The target was Peptidase E from Bacteroidota, possibly a single domain of it: MKKSFLLGFILLLVFQANAHKFYTSITDINYNSNSNSLEIIMKFFIDDFELAIKEKYNQPISLSLDESDSLVEAYLDSGFKIFSKKKEYKSTYIGKEADKDYLWVYIEILNFKPKEENYIENKLLTEVFEDQTHQINFDFNSSMKTFTLSKGSPKAYLDIN

The starting binder was a nanobody, numbered sequentially along its chain: QVQLVESGGGSVQAGGSLRLSCAASGVSVFVLRMGWFRQAPGKQREFVAAIRWPDGSTYYADSVKGRFTITRDNAKNTMYLQMDSLKPEDTAVYYCNARRITKNGGLKDYWGQGTQVTVSS

The two are predicted to dock like this:
């Protein structure tokens, strides 16, 4: 009786210890045909993003206290990129918002060329979390396409044809 | 540029209901929140309710919690405020608001013209 109860308790502890947080971000990309731009919203767990900045720049920050847009922008530039062929588009960092457990990031890309060969690369957080994934939702003229990027597969073509 | 037009105001007896609408144009993914504020005669404008636009989370002032419900219709770019169990102290001009994030983390607010709500005892 006590041995069976202890075994059940140990299984619960193992079960709880193996309950990993899902390491995923969500990125919504909307093409605005009137301005020929990409409007981009990214959603991260706030503590994961803070850890990545601390590890990369050796500077702890609190994104819940609305600190340091410059470090967030630098980190985004280091790991999130969109290309036309071999040429990287210029990303404009709009801003960020901490809400509950999430960091929301707002980026714009101007002068998007939809008929060229475009691709996205997202390596954010993969240097800290081996299992990190990025779900990309690309909305081009009401045609939604979804990609999943990971450390081993960090690139996807933005096929609009 | 965000433009906001309220409708649905009017007069009602205490205990009654009204539904306000806010038709929005120029809304983009960079609008963080839309909401309702109100201003009674001789008082400061006060927060009533809001929707965080990216995820639909809702927020209410304590004075209206449980009586008012904020919703949205994304297809129509329209926000609604269902006001139930109305009290004379709910009498005010109700304003629709949208808050947009701008470059470098700046914030810009847009306001409608307002709609009158009058609750008779």
């Amino acid at each position: 009786m006590k041995k069976s109860f202890l075994l059940g308790f140990i299984l619960l502890l193992v079960f709880q210890a193996n309950a990993h947080k899902f390491y995923t971000s969500i990125t919504d990309i909307n093409y605005n045909s009137n301005s020929n731009s990409l409007e981009i919203i990214m959603k991260f767990f706030i503590d994961d993003f803070e850890l990545a900045i601390k590890e990369k720049y050796n500077q702890p920050i609190s994104l819940s206290l609305d600190e340091s847009d410059s470090l967030v922008e630098a980190y985004l530039d280091s790991g999130f990129k969109i290309f036309s062929k071999k040429k990287e588009y210029k990303s404009t960092y709009i801003g960020k918002e901490a809400d509950k457990d999430y960091l929301w990031v707002y980026i714009e890309i101007l002068n998007f060329k939809p008929k060229e060969e475009n691709y996205i690369e997202n390596k954010l957080l993969t240097e800290v979390f081996e299992d990190q994934t990025h779900q990309i939702n690309f909305d081009f003229n009401s045609s939604m396409k979804t990609f999943t990027l990971s450390k081993g597969s960090p690139k996807a073509y933005l096929d609009i044809n | 540029q965000v433009q906001l037009v309220e409708s649905g105001g009017g007069s009602v007896q205490a205990g009654g209901s009204l539904r306000l609408s806010c038709a929005a144009s120029g809304v983009s993914v960079f609008v963080l929140r839309m909401g309702w504020f109100r201003q009674a005669p001789g008082k400061q404008r006060e927060f009533v309710a809001a929707i965080r636009w990216p995820d639909g989370s809702t927020y209410y002032a304590d004075s209206v919690k449980g009586r008012f419900t904020i919703t949205r219709d994304n297809a129509k770019n329209t926000m609604y405020l269902q006001m139930d169990s109305l009290k004379p102290e709910d009498t005010a001009v109700y304003y629709c608001n949208a808050r947009r994030i701008t470059k470098n983390g700046g914030l810009k607010d847009y306001w409608g013209q307002g709609t009158q709500v009058t609750v008779s005892s």

Every structure and effect reported here was computed rather than measured.

The first variant was F30L+R52E. The binder's Phe30, in CDR1, lay against the target's Glu39, Ile94, Tyr106 and Glu108, while Arg52, in CDR2, formed salt bridges with Glu97 and Asp99. Predicted binding became weaker, and the starting design remained the lead. The complex could not be modelled reliably, but a glutamate facing two carboxylates was a plausible cause.

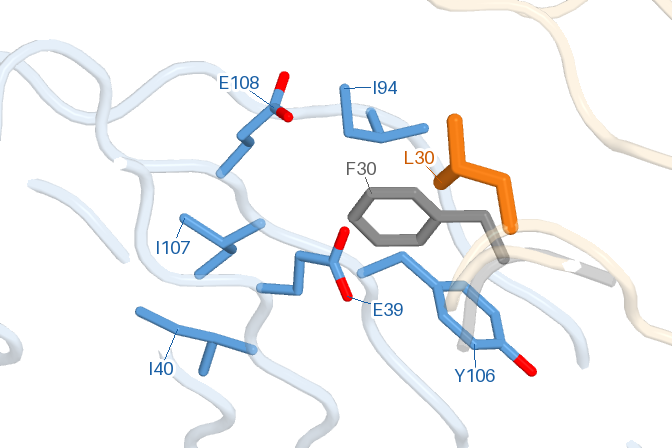
F30L, overlaid on the earlier design's pose near target Glu39, Ile94, Tyr106 and Glu108, with the old side chain gray, the new one orange and target residues blue. The close-ups each come from a single predicted structure, whose polar contacts are dashed; only those that persist from model to model count as bonds in the text.

V29F+L32R changed two CDR1 residues: Val29, which touched the target's Glu39 and Ile41, and Leu32, which touched Tyr106. The result was a loss of predicted affinity, and the variant was dropped. Its placement was uncertain, although either added bulk or a charge at a nonpolar contact could have been responsible.

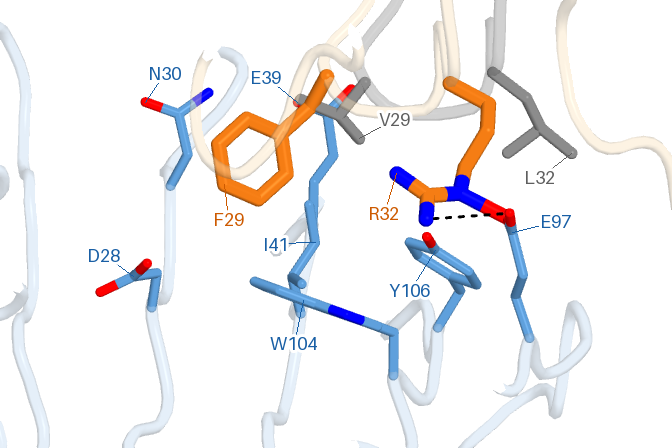
V29F+L32R with target Glu39, Ile41 and Tyr106.

In S28W+Y59F, the binder's Ser28 had only grazed the target's Glu39, whereas Tyr59 in CDR2 had hydrogen-bonded to Asp99. Carrying these mutations, the binder was predicted to be impaired relative to the current lead. No dependable pose emerged. Phenylalanine lacks tyrosine's hydrogen-bonding hydroxyl, but the bulky tryptophan may also have interfered.

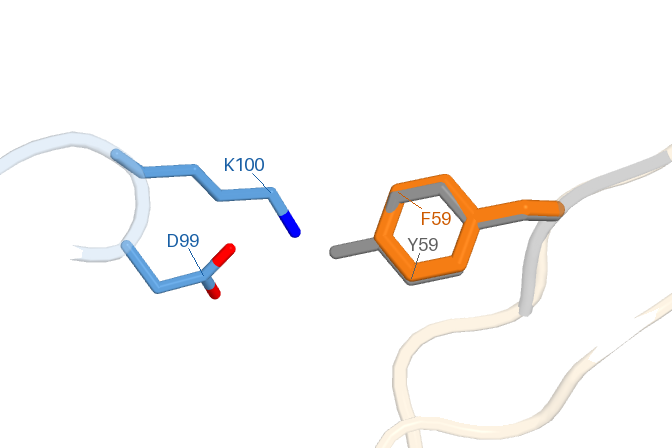
Y59F, overlaid on the earlier design's pose, with target Asp99 and Lys100.

V29R+D55G replaced the valine beside the target's Glu39 and Ile41, together with a CDR2 aspartate that rested on Trp104 close to the like-charged Asp99. With both mutations in place, predicted affinity rose sharply, and this variant became the current lead. Arg29 kept the valine's contacts and added a salt bridge to Asp139, a hydrogen bond to Asn30 and a backbone hydrogen bond with Glu39. Gly55 hardly reached Trp104. Adding a positive charge and removing a negative one probably both suited this acidic surface, though their shares could not be separated.

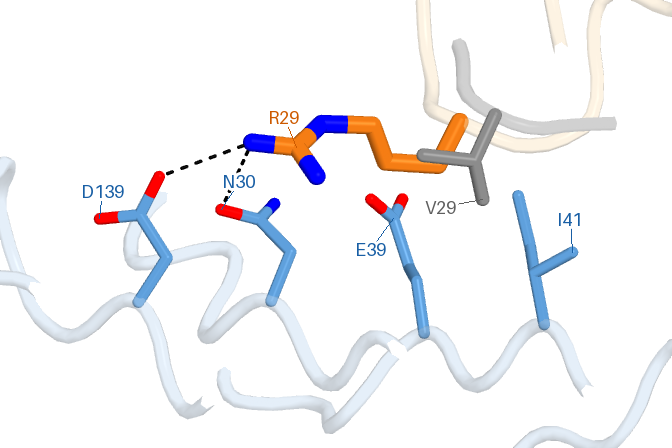
V29R with target Asn30, Glu39, Ile41 and Asp139.

F30Y+R33V altered the phenylalanine against the target's Glu39, Ile94, Tyr106 and Glu108, and a CDR1 arginine paired with Glu97. In predicted binding the variant was severely impaired, and it was discarded. The model gave no trustworthy arrangement, so a poorly accommodated hydroxyl and the lost salt bridge both remained possible explanations.

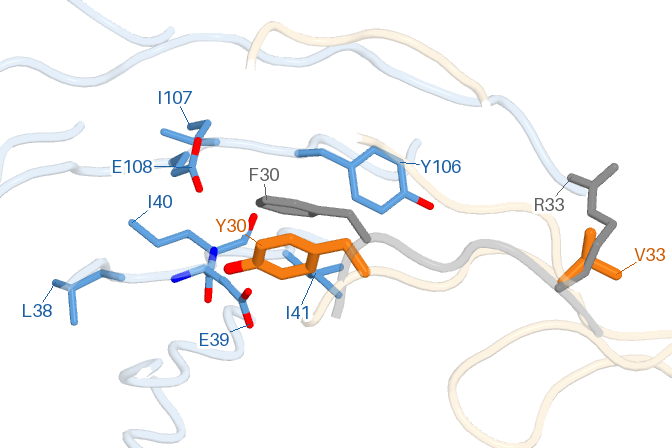
F30Y+R33V, overlaid on the earlier design's pose, with target Glu39, Ile41, Tyr106 and Glu108.

The single mutation L32I concerned the leucine touching the target's Tyr106. Computed binding got better, and Ile32 was carried forward. It touched the same tyrosine, while the binder's Pro54 gained contact with Ile41 and Phe30 lost contact with Ile94. Isoleucine branches nearer the backbone, so it may have subtly reshaped the loop.

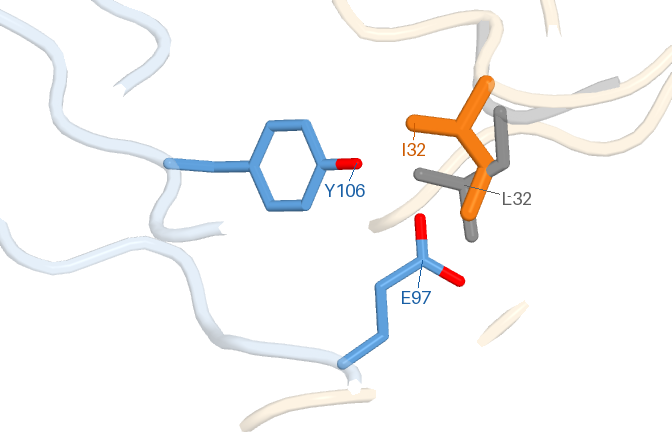
L32I with target Glu97 and Tyr106.

S28T+I32L enlarged the serine at the edge of the target's Glu39 and restored leucine against Tyr106. A large loss of predicted affinity followed, leaving the lead unchanged. Leu32 still met Tyr106, and Thr28 made no lasting contact. Undoing the previous gain presumably explained part of the fall, and its size suggested a cost from threonine too.

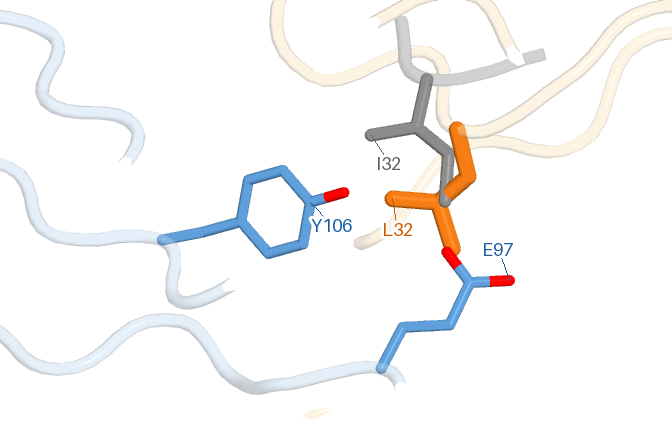
I32L with target Glu97 and Tyr106.

T102F+G105H lay in CDR3, where Thr102 brushed the target's Ile94 and Gly105 shared a backbone hydrogen bond with it. With this pair, the binder was essentially unchanged in predicted binding, and neither mutation was kept. Phe102 remained peripheral. His105 hydrogen-bonded to Asp69 instead of Ile94, perhaps trading one interaction for another of similar value.

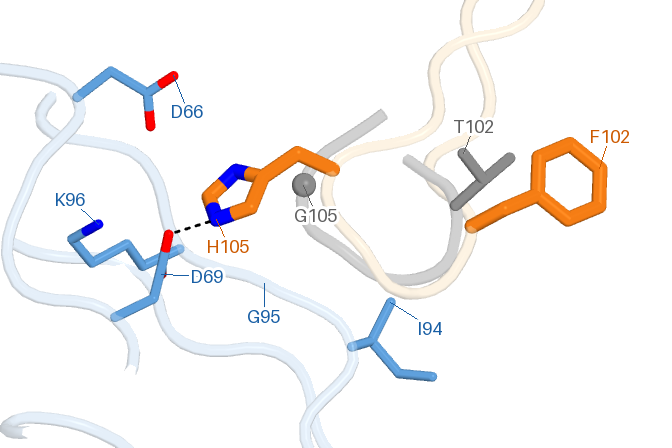
T102F+G105H with target Asp69 and Ile94.

R29P+N104P replaced the arginine linked to the target's Asn30, Glu39 and Asp139, and a CDR3 asparagine whose backbone bonded to that of Ile94. When these prolines were introduced, predicted affinity fell steeply, so the lead stood. Pro29 touched Glu39 and Ile41 but made none of the arginine's polar bonds. Pro104 lay against Asp69, Tyr93 and Ile94, but neither it nor the binder's Gly105 retained a backbone bond to Ile94. Proline lacks an amide hydrogen and restricts the backbone, which probably contributed.

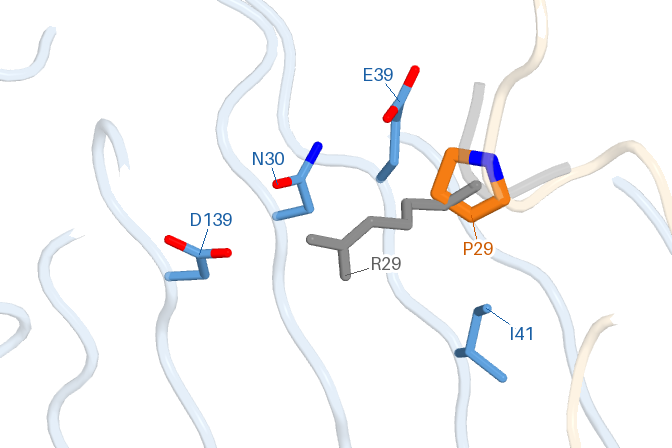
R29P with target Asn30, Glu39, Ile41 and Asp139.

P54K changed only the CDR2 proline resting on the target's Ile41 and Trp104. Predicted binding was greatly impaired, and proline was retained. Lys54 preserved both contacts and even formed a salt bridge with the target's Asp28, so the contacts did not explain the loss. The rigid proline may have been needed to shape the loop.

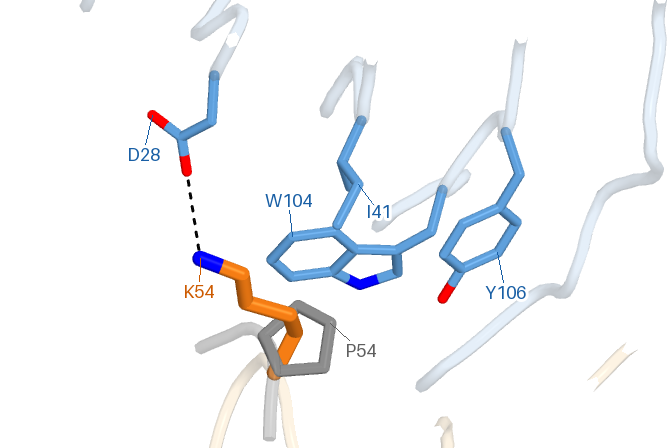
P54K with target Asp28, Ile41 and Trp104.

R29P+P54V again removed the arginine bonded to the target's Asn30, Glu39 and Asp139, along with the proline on Ile41 and Trp104. Modelled binding got worse, and the variant was set aside. Pro29 touched Asn30, Glu39 and Ile41 without polar bonds, and Val54 kept only Trp104. Either the missing arginine interactions or the loss of the proline ring could have accounted for this.

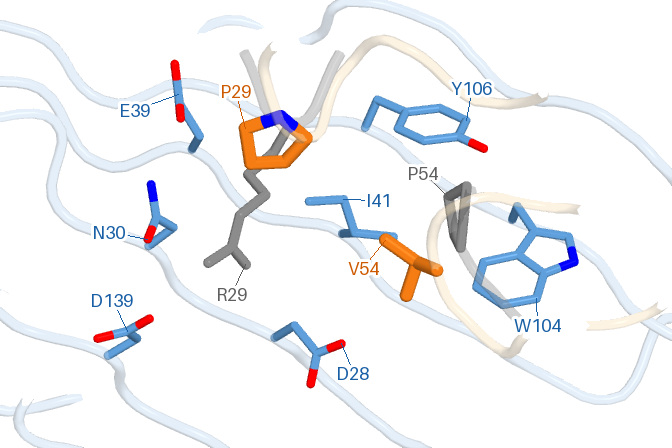
R29P+P54V with target Asn30, Glu39, Ile41, Trp104 and Asp139.

I101L+T102R involved the CDR3 isoleucine seated on the target's Ile94, Gly95 and Tyr106, and the neighbouring threonine that skimmed Ile94. The variant showed a loss of predicted affinity and was not adopted. Both new residues had the same partners as before, leaving no clear explanation. Leucine may have fitted less closely, or arginine may have been unfavorable near the target's Lys96.

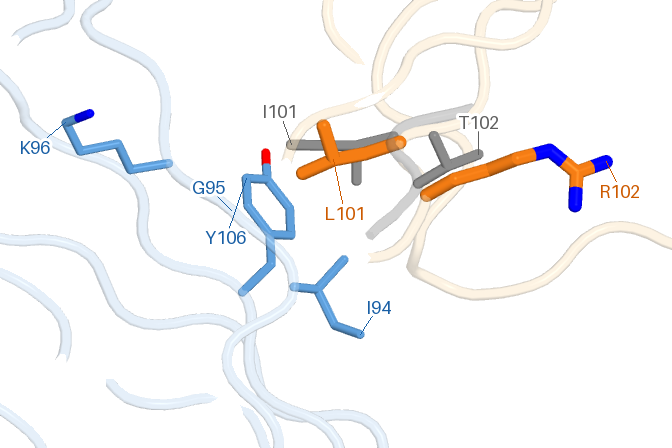
I101L+T102R with target Ile94, Gly95, Lys96 and Tyr106.

F30L+T102V changed the phenylalanine, by then touching the target's Glu39, Tyr106 and Glu108, and the threonine beside Ile94. Carrying both, the binder roughly matched the current lead in predicted binding and did not replace it. Leu30 kept only Tyr106, Val102 stayed marginal, and the binder's Arg29 lost its hydrogen bond to Asn30. This tolerance of leucine suggested that R52E had caused the first variant's loss, although the backgrounds differed.

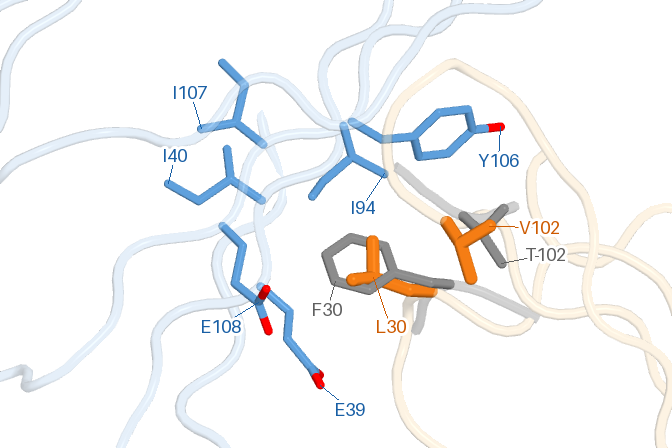
F30L+T102V with target Glu39, Ile94, Tyr106 and Glu108.

S57Q+I101T replaced a CDR2 serine on the fringe of the target's Asp99 and Lys100, and the isoleucine on Ile94, Gly95 and Tyr106. With these mutations, predicted affinity dropped heavily, and the lead was kept. No reliable complex was obtained. A smaller, polar threonine would plausibly cover that hydrophobic patch poorly, though the longer glutamine could also have contributed.

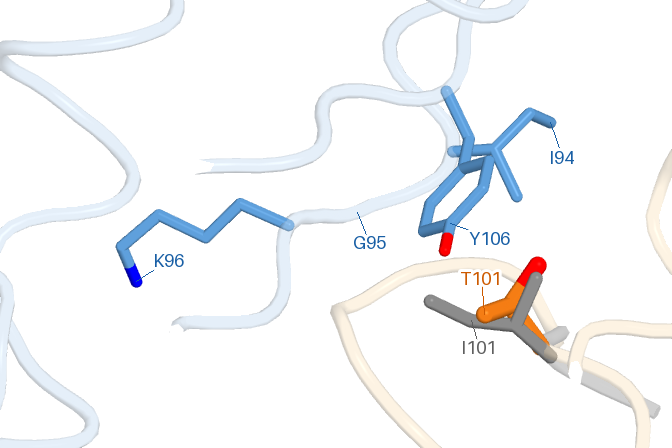
I101T with target Ile94, Gly95 and Tyr106.

In R33A+T102E, the binder's Arg33 no longer had a consistent target partner, and Thr102 only brushed the target's Ile94. Predicted binding was improved, making this variant the current lead. Neither new residue added a contact, but the binder's Phe30 regained Ile94 and Ser57 hydrogen-bonded to Asp99, while Pro54 lost Ile41. Similar shifts had appeared in weaker variants, so the cause remained unclear. Removing an unpaired arginine or placing an acid near the target's Lys96 may have helped.

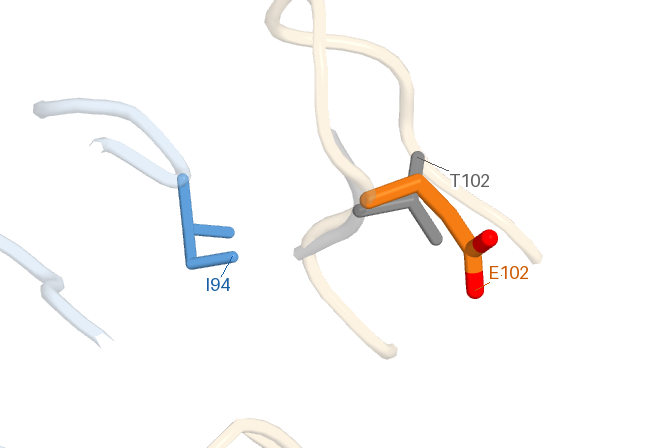
T102E with target Ile94.

S28A+E102R changed two residues that made only glancing contacts, with the target's Glu39 and Ile94 respectively. Computed binding became much worse, and both mutations were rejected. Ala28 had no stable partner and Arg102 stayed peripheral. However, the binder's Arg29 lost its hydrogen bonds to Asn30 and Glu39 while gaining a salt bridge to Glu108. Ser28 may have helped position that arginine, although the charge reversal was another possible cause.

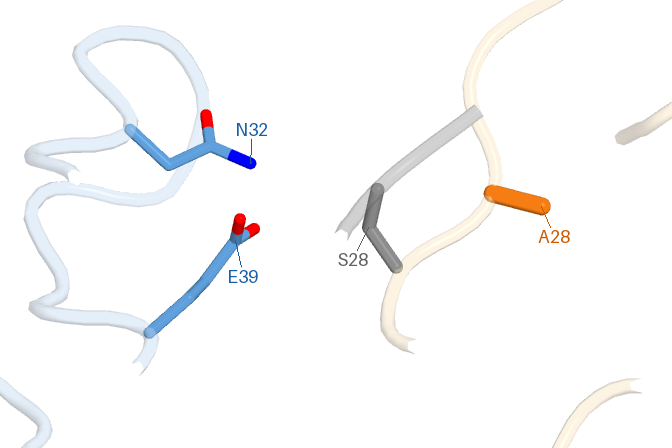
S28A with target Asn32 and Glu39.

P54K+G56S altered the proline, now against the target's Trp104 and Tyr106, and a CDR2 glycine with no regular contact. The variant suffered a large loss of predicted affinity and was discarded. Lys54 touched Ile41 and Trp104, Ser56 grazed Asp99 and Lys100, and the binder's Tyr59 lost its hydrogen bond to Asp99. Since P54K had been costly alone, it was the likelier cause.

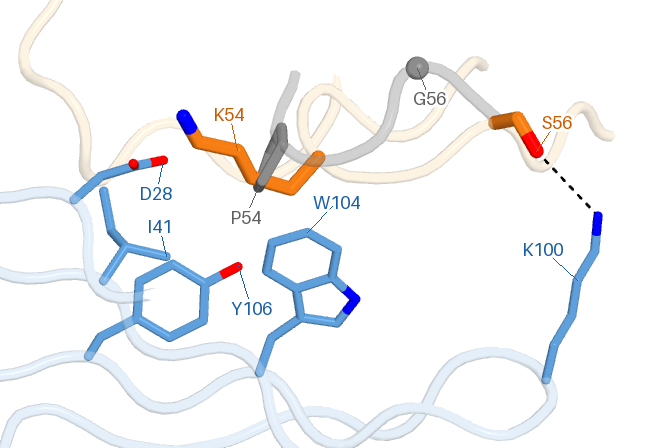
P54K+G56S with target Ile41, Lys100, Trp104 and Tyr106.

The best design carried V29R+L32I+R33A+D55G+T102E and was predicted to bind far better than the start, with a confidently modelled interface: QVQLVESGGGSVQAGGSLRLSCAASGVSRFVIAMGWFRQAPGKQREFVAAIRWPGGSTYYADSVKGRFTITRDNAKNTMYLQMDSLKPEDTAVYYCNARRIEKNGGLKDYWGQGTQVTVSS

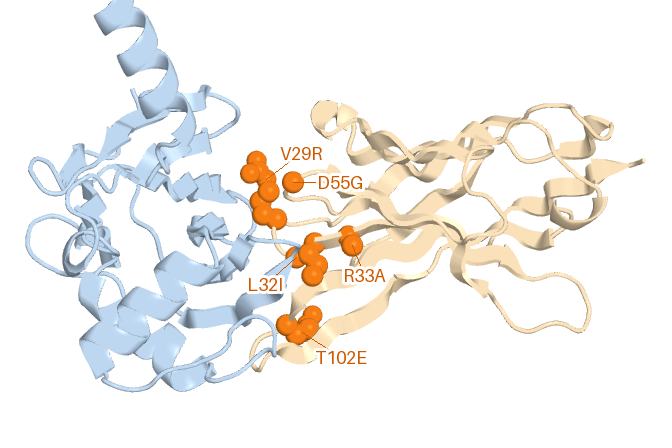
The whole final complex, with the target pale blue, the binder pale orange and side chains that differ from the start as orange spheres.

Overall, the predictions favored a binder that covered the hydrophobic face of the target's strands and met the surrounding acids with positive or hydrogen-bonding groups. The binder's Arg29 engaged Asn30, Glu39 and Asp139, Arg52 paired with Glu97 and Asp99, and the hydroxyls of Ser57 and Tyr59 also bonded to Asp99. Around the target's Ile94, Trp104 and Tyr106, the preferred binder residues were nonpolar: phenylalanine or leucine at 30, isoleucine at 32 and 101, and proline at 54. Only Ile32 and Pro54 were supported by single mutations, so the other preferences were less certain.

The predictions argued against acids facing Asp99, proline at binder position 29, and lysine at 54 even when it offered a salt bridge. Serine at 28 and a CDR3 backbone able to bond with Ile94 seemed safest left alone, although those bonds were not evident in the final model. Position 102 accepted varied side chains, with glutamate appearing in the best design and arginine only in variants predicted to bind more weakly.